# Side-chain replacements in a nanobody against ATP synthase subunit delta

The target is ATP synthase subunit delta from the Parcubacteria group: MKIAATYARALFDLIENDGSKKAATYLSNLDGVLKRRGHQRLLPQIFNQYQRLELSKQRSEKQQEVTPEQERTRHLLELYRKLTQTV

The starting nanobody, numbered sequentially rather than by an antibody scheme: QVQLQESGGGLVQAGGSLRLSCAASGRTDDIFAYGWFRQAPGKEREFVATVSRIIDFTVYADFVKGRFTLSRDNAKNMVYLQMNSLKPEDTAVYYCGASRSFLISRRPEKYDYWGQGTQVTVSS

Modelled complex:
Amino acid sequence: MKIAATYARALFDLIENDGSKKAATYLSNLDGVLKRRGHQRLLPQIFNQYQRLELSKQRSEKQQEVTPEQERTRHLLELYRKLTQTV
Amino acid sequence: QVQLQESGGGLVQAGGSLRLSCAASGRTDDIFAYGWFRQAPGKEREFVATVSRIIDFTVYADFVKGRFTLSRDNAKNMVYLQMNSLKPEDTAVYYCGASRSFLISRRPEKYDYWGQGTQVTVSS
């Protein structure tokens, strides 16, 4: 298992959950962790692995087939959630 | 809303040195990286070097081979390219670019803002 891929997955998951507005903070925090562990040399590999995760996500989303029936079901589920949400 | 201004180009003999400067103004808070690119007549814009604005991380093109050094001064919003041991094939217009993408990239299409360029001419 490559350590760089582990760092890239963690960074990717954090940004996906919290949005791009915290990306500078997460990048700075990652750099701090890398310095403490002596792993700064992995940054090129981490960025390459991060980019692969982004491209893989985009391809999966574009290749997903969605039938009219599946879209109707999705809309109904979204409406159900809105109508049954508690404050 | 970021403006970039290059300076420091000129004519120099082979083996000489030049220092290029790039002044960034405007809303630089959103910038993650600054890069230097170059373009000779009839050629596509070529990656030279890039540096993160956030962390201490710099990438150079292979042809640089230690001849160029990229540095930055975030307090002054300045980026510098020290070019030593210049060769006639380094003759080009040099452009400063700035990117809002946190991924450091060698690809010019990943840069959102560009300066006007500064001419570097190396005579044999």

All structures and binding effects here are computed, not measured, and would need confirming by experiment.

1. What does F102K do in the binder's CDR3? The predicted effect is negative. Phe102 lies against target Leu11, Ile15, Leu27, Phe47 and Tyr50, whereas the lysine variant cannot be placed reliably. With the rest of this sequence unchanged, a charged chain probably substitutes poorly for a ring on that hydrophobic patch.

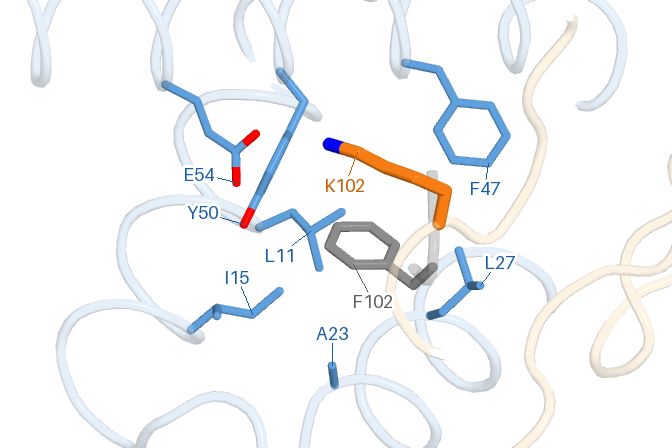
F102K overlaid on the earlier pose near target Leu11, Phe47 and Tyr50, with the old side chain gray, the new one orange and target residues blue. In every panel, a dashed line is a polar contact in that particular model; the text goes by what most predictions agree on, which may be fewer bonds.

2. How do F32Y in CDR1 and R100E in CDR3 fare together? The predicted effect is neutral, so the parent sequence stays. Tyrosine keeps the old ring's contacts with target Ala23 and Ala24. Binder position 100 holds no steady contact with either charge, which may be why the reversal passes unnoticed.

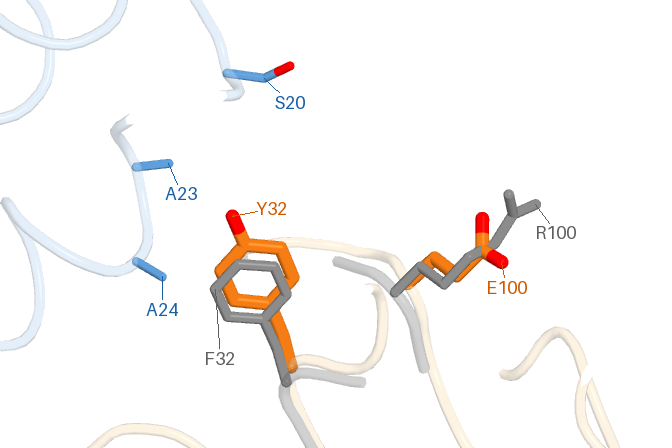
F32Y and R100E, with target Ser20, Ala23 and Ala24.

3. What follows from F57L in CDR2 with L103F in CDR3? The pair is predicted to destabilize the complex, and its binding position is uncertain. Binder Phe57 covers target Leu43, Pro44 and Phe47, while binder Leu103 meets Phe47, Tyr50 and Gln51. Both replacements are hydrophobic, so shape may matter, though either could be responsible.

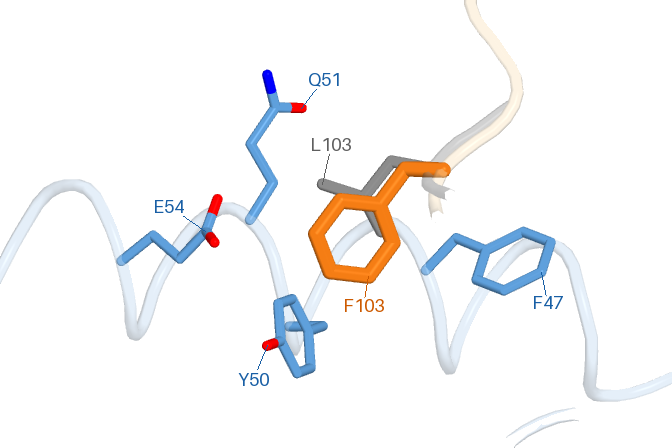
L103F overlaid on the earlier pose beside target Phe47, Tyr50 and Gln51.

4. What about F57H alone? Its predicted effect is negative, with no dependable model of the complex. Histidine keeps a flat ring but is smaller and more polar than phenylalanine. The nonpolar surface of target Leu43, Pro44 and Phe47 seems to prefer the larger, greasier ring.

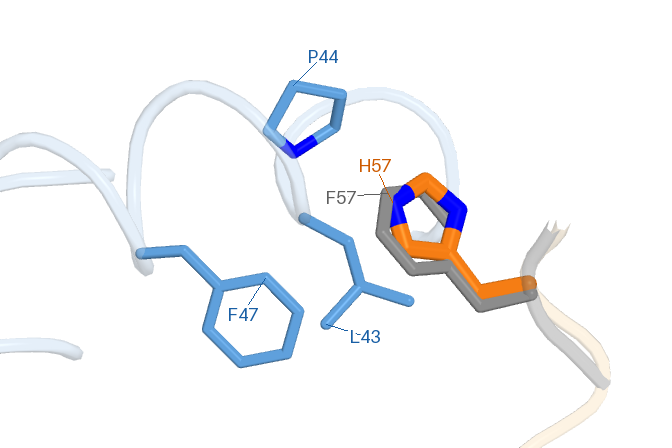
F57H overlaid on the earlier pose near target Leu43, Pro44 and Phe47.

5. What happens with F32I, F57V and F102L, one in each CDR? This trial is predicted to destabilize the complex. Three rings that cover target Ala23, Pro44, Phe47 and their neighbors become smaller aliphatic groups, and the pose becomes unclear. Lost packing area is a plausible cause, but it cannot be assigned to one position.

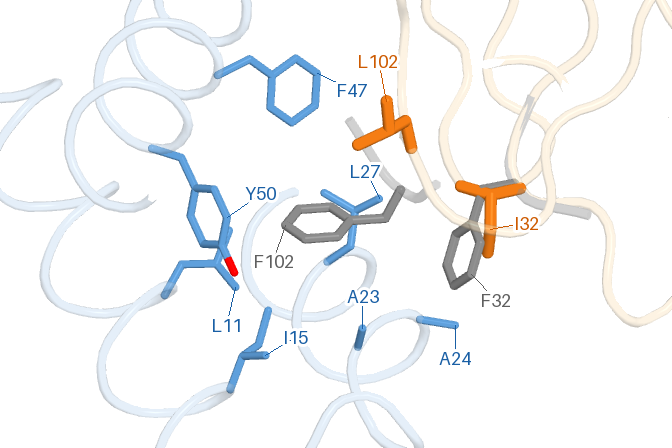
F102L and F32I overlaid on the earlier pose near target Ala23, Leu27 and Phe47.

6. How does the binder respond to F32N, D56G and F57K? The predicted effect is negative, and no reliable placement emerges. Its Asp56, in CDR2, has no steady target contact to lose. The other replacements put polar or charged groups where rings meet target Ala23, Ala24, Leu43, Pro44 and Phe47, a likely mismatch.

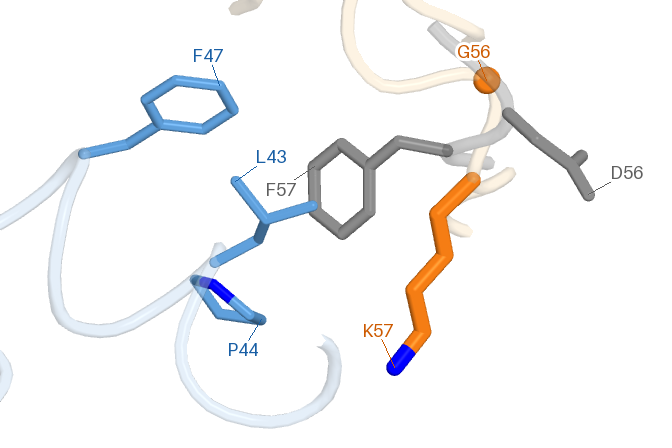
F57K and D56G overlaid on the earlier pose near target Leu43, Pro44 and Phe47.

7. What comes of F32Y, I55V and L103K? Together they are predicted to destabilize the complex, leaving its arrangement unresolved. F32Y appeared harmless in trial 2, so suspicion falls on the others. Valine shortens a CDR2 side chain touching target Leu27, Asp31 and Leu43, and lysine brings charge to the target's Phe47 and Tyr50.

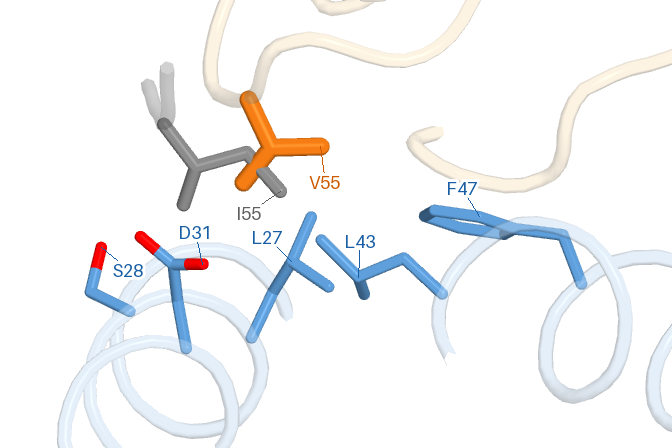
I55V with target Leu27, Asp31 and Leu43.

8. What do F102Y and S105D do in CDR3? They are predicted to stabilize the complex and enter the parent sequence. Binder Tyr102 keeps target Ile15 but trades Leu11, Leu27, Phe47 and Tyr50 for Ser20 and Ala23, perhaps a better setting for its hydroxyl. Binder Asp105 grazes target Gln51, and binder Phe32 gains target Leu27. Neither replacement can be credited separately.

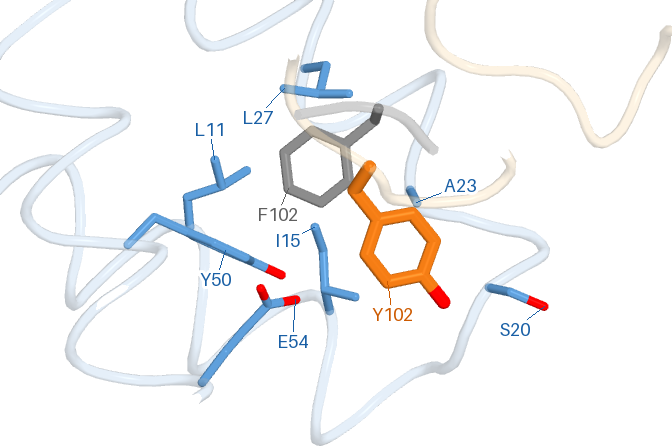
F102Y with target Ile15, Ser20 and Ala23.

9. How does I55R combine with L103F? The predicted effect is strongly negative, without a trustworthy pose. Binder Ile55 sits against target Leu27, Asp31, Leu43 and now Phe47. Arginine could in principle pair with that aspartate, but the surroundings are mostly hydrophobic. The bulkier ring at binder position 103 may also contribute.

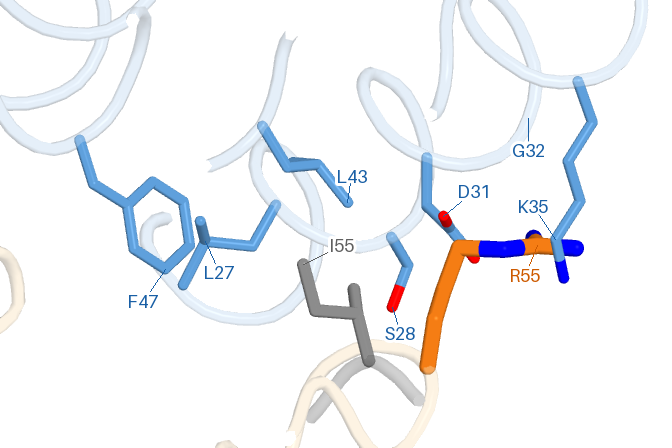
I55R overlaid on the earlier pose among target Leu27, Asp31, Leu43 and Phe47.

10. What does L103I do by itself? The predicted effect is positive, and it is carried forward. Isoleucine touches target Phe47 and Tyr50 just as leucine does. Elsewhere, binder Asp105 gains a hydrogen bond to target Gln51, while binder Ile55 loses target Phe47. Branching closer to the backbone may subtly reposition the loop.

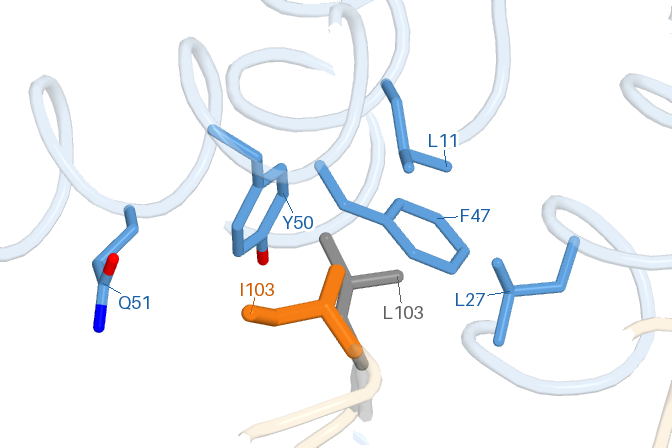
L103I beside target Phe47, Tyr50 and Gln51.

11. What is the effect of S101D in CDR3? It is predicted to destabilize the complex greatly, and the binder's position becomes uncertain. Its Ser101 has no steady target contact in this parent sequence, so the contacts do not explain the result.

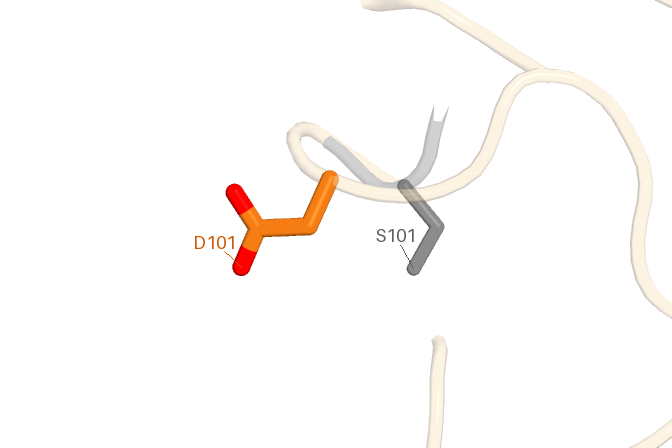
S101D overlaid on the earlier pose, with no target residue close enough to draw.

12. How does F32L fare in CDR1? Its predicted effect is negative. Leucine keeps target Ala23 and Ala24 but no longer reaches Leu27. The pose shifts: binder Tyr102 loses target Ile15, Ser20 and Ala23, while binder Ile103 gains Leu11 and Ile15, and binder Ile55 regains Phe47. The larger ring may help seat the neighboring loop.

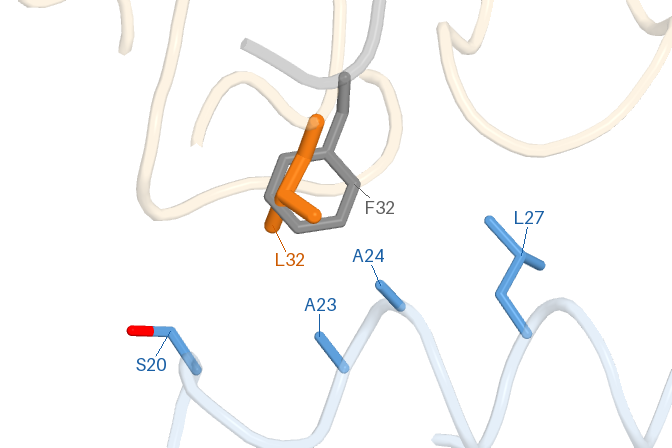
F32L with target Ala23, Ala24 and Leu27.

13. What happens when CDR3 receives R100N, Y102K and I104M? The trio is predicted to stabilize the complex and joins the parent sequence. In a shifted pose, binder Lys102 leaves tyrosine's site for a salt bridge with target Glu54, despite target Lys57 nearby. The binder's Met104 keeps target Phe47, and its Asn100 makes no steady contact. Binder Ile103 trades target Phe47 for Leu11, while binder Phe32 gains Ser20 and Val59 gains Phe47. Unlike in trial 1, lysine finds an acidic partner, though the credit cannot be divided.

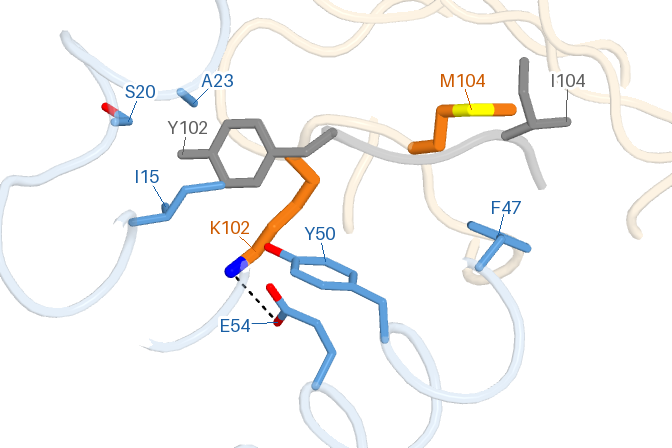
Y102K and I104M with target Phe47, Tyr50 and Glu54.

14. What follows from I54H in CDR2 with K102N and M104L? A large destabilization is predicted, and the pose is undetermined. Histidine brings polarity where binder Ile54 meets target Ala24, Leu27 and Ser28. Asparagine cannot form the salt bridge to target Glu54, and leucine reshapes a contact with target Phe47. Any of these could matter.

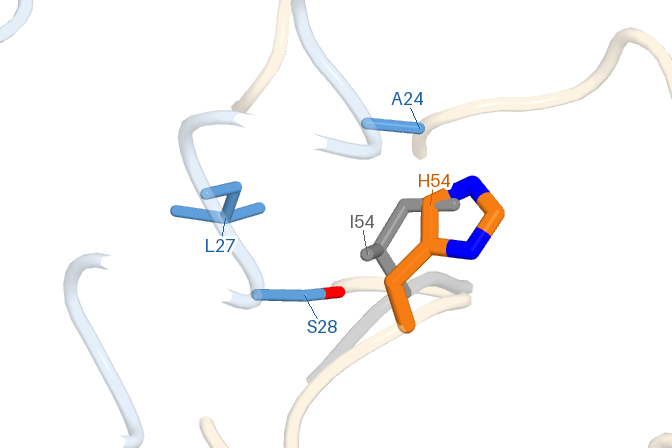
I54H with target Ala24, Leu27 and Ser28.

15. What does S101D do in the present parent sequence? Predicted stability is essentially unchanged, and the replacement is not kept. Aspartate turns a glancing contact with target Ser20 into a hydrogen bond, while binder Ile103 loses target Leu11, possibly offsetting the gain. The contrast with trial 11 shows how much a replacement can depend on its background.

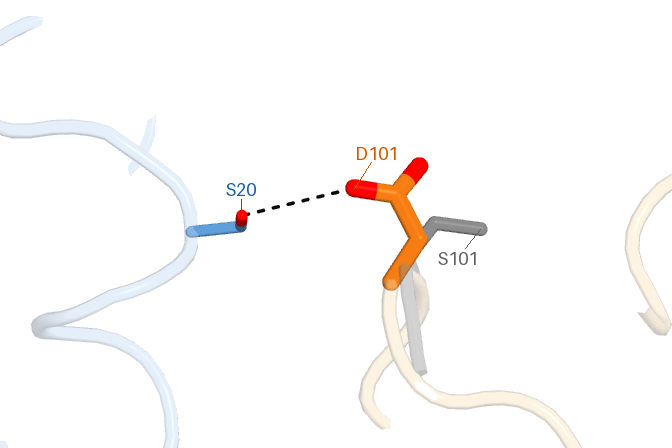
S101D beside target Ser20.

16. How do V59I in CDR2 and I103F and R107K in CDR3 fare? Their predicted effect is strongly negative. Binder Phe103 retains isoleucine's contacts with target Leu11, Ile15, Ala23, Leu27 and Tyr50 and adds Phe47, but binder Ile59 and Arg106 lose that ring. The binder's Lys107 only brushes target Leu55, giving up arginine's salt bridge to Glu54 and hydrogen bond to Gln58. These losses may outweigh the added packing.

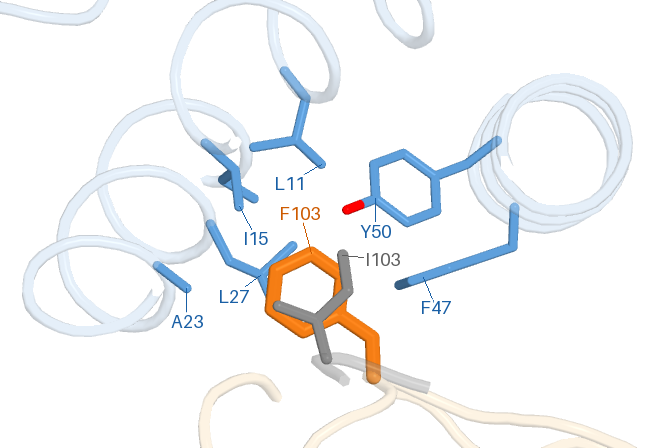
I103F among target Leu11, Leu27, Phe47 and Tyr50.

17. What does K110Y do in CDR3? It is predicted to destabilize the complex. Lysine skims target Gln58, and tyrosine only skims Glu54 and Gln58. Binder Arg106 swaps its backbone hydrogen bond to target Gln51 for a side-chain one, and binder Ile103 loses target Leu11. Removing positive charge near the target's Glu54 may contribute, but the contacts give no clear cause.

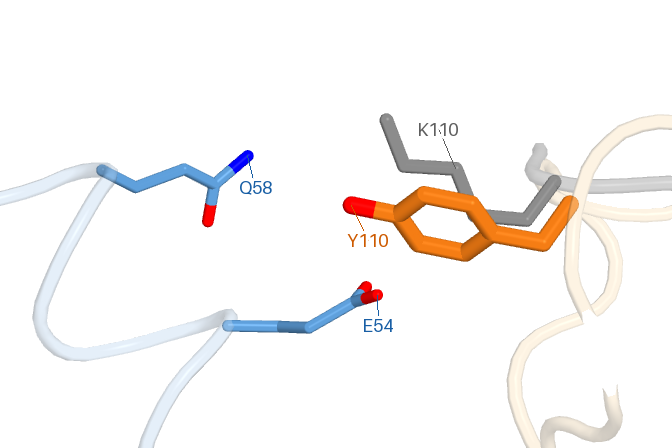
K110Y near target Glu54 and Gln58.

18. What about K102R? The predicted effect is sharply negative, with no credible pose. Arginine preserves the charge that pairs binder Lys102 with target Glu54, so charge alone is insufficient. Its broader tip may fit poorly there, close to the target's positive Lys57.

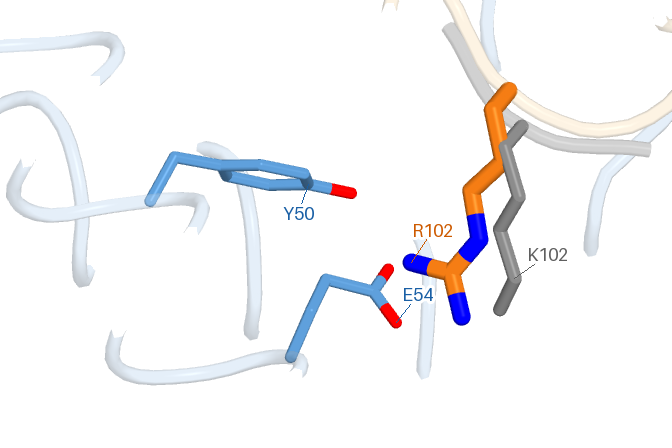
K102R overlaid on the earlier pose near target Tyr50 and Glu54.

19. What comes of S52Q and F57D in CDR2 with R107Q? They are predicted to destabilize the complex severely. The pose shifts, and binder Gln52 meets target Phe47 where serine grazed Leu27. Binder Asp57 keeps target Phe47 but loses Leu43 and Pro44, and binder Gln107 loses arginine's hold on Glu54, Leu55 and Gln58. Giving up both hydrophobic cover and a salt bridge probably outweighs the new contacts.

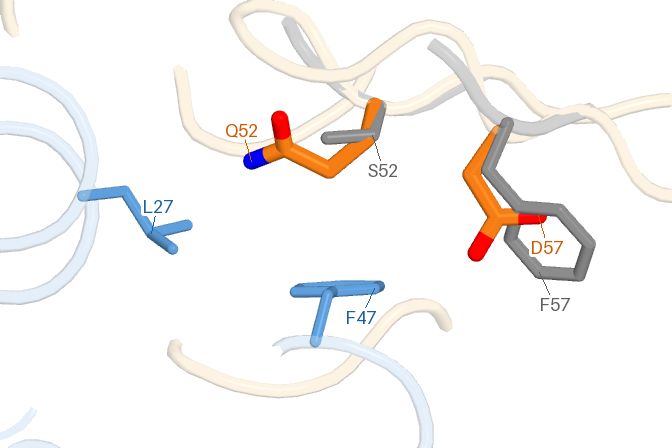
F57D and S52Q near target Leu27 and Phe47, with the old binder overlaid on the new pose.

The best design comes from trial 13 and carries R100N, F102K, L103I, I104M and S105D. It is predicted to form a far more stable complex than the starting nanobody, with a confidently modelled interface.

Its sequence is: QVQLQESGGGLVQAGGSLRLSCAASGRTDDIFAYGWFRQAPGKEREFVATVSRIIDFTVYADFVKGRFTLSRDNAKNMVYLQMNSLKPEDTAVYYCGASNSKIMDRRPEKYDYWGQGTQVTVSS

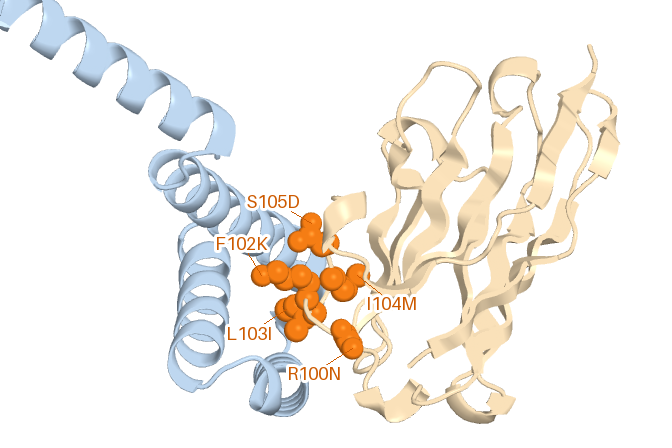
The final complex, with the target pale blue, the binder pale orange and side chains that differ from the start as orange spheres.

The predictions favor hydrophobic cover for this target's nonpolar helical surface. The binder supplies Phe32 over target Ala23 and Ala24, Ile54 and Ile55 around Leu27, and Phe57 across Leu43, Pro44 and Phe47. Its branched Ile103 sits among target Leu11, Ile15, Leu27 and Tyr50, while its Val59 and Met104 flank Phe47.

Beside that patch, the predictions favor specific polar partners. Binder Lys102 and Arg107 pair with target Glu54, and Arg107 also bonds to Gln58. Binder Asp105 and Arg106 hydrogen-bond to target Gln51, with Arg106 also reaching Asn48.

On the binder, the predictions argue against leucine at 32, histidine at 57, arginine at 102 and tyrosine at 110. With less certainty, because the replacements came in groups, they discourage polar side chains at 54 and 55, phenylalanine at 103 and loss of Arg107. Positions 101 and 102 need judging afresh whenever the surrounding loop changes.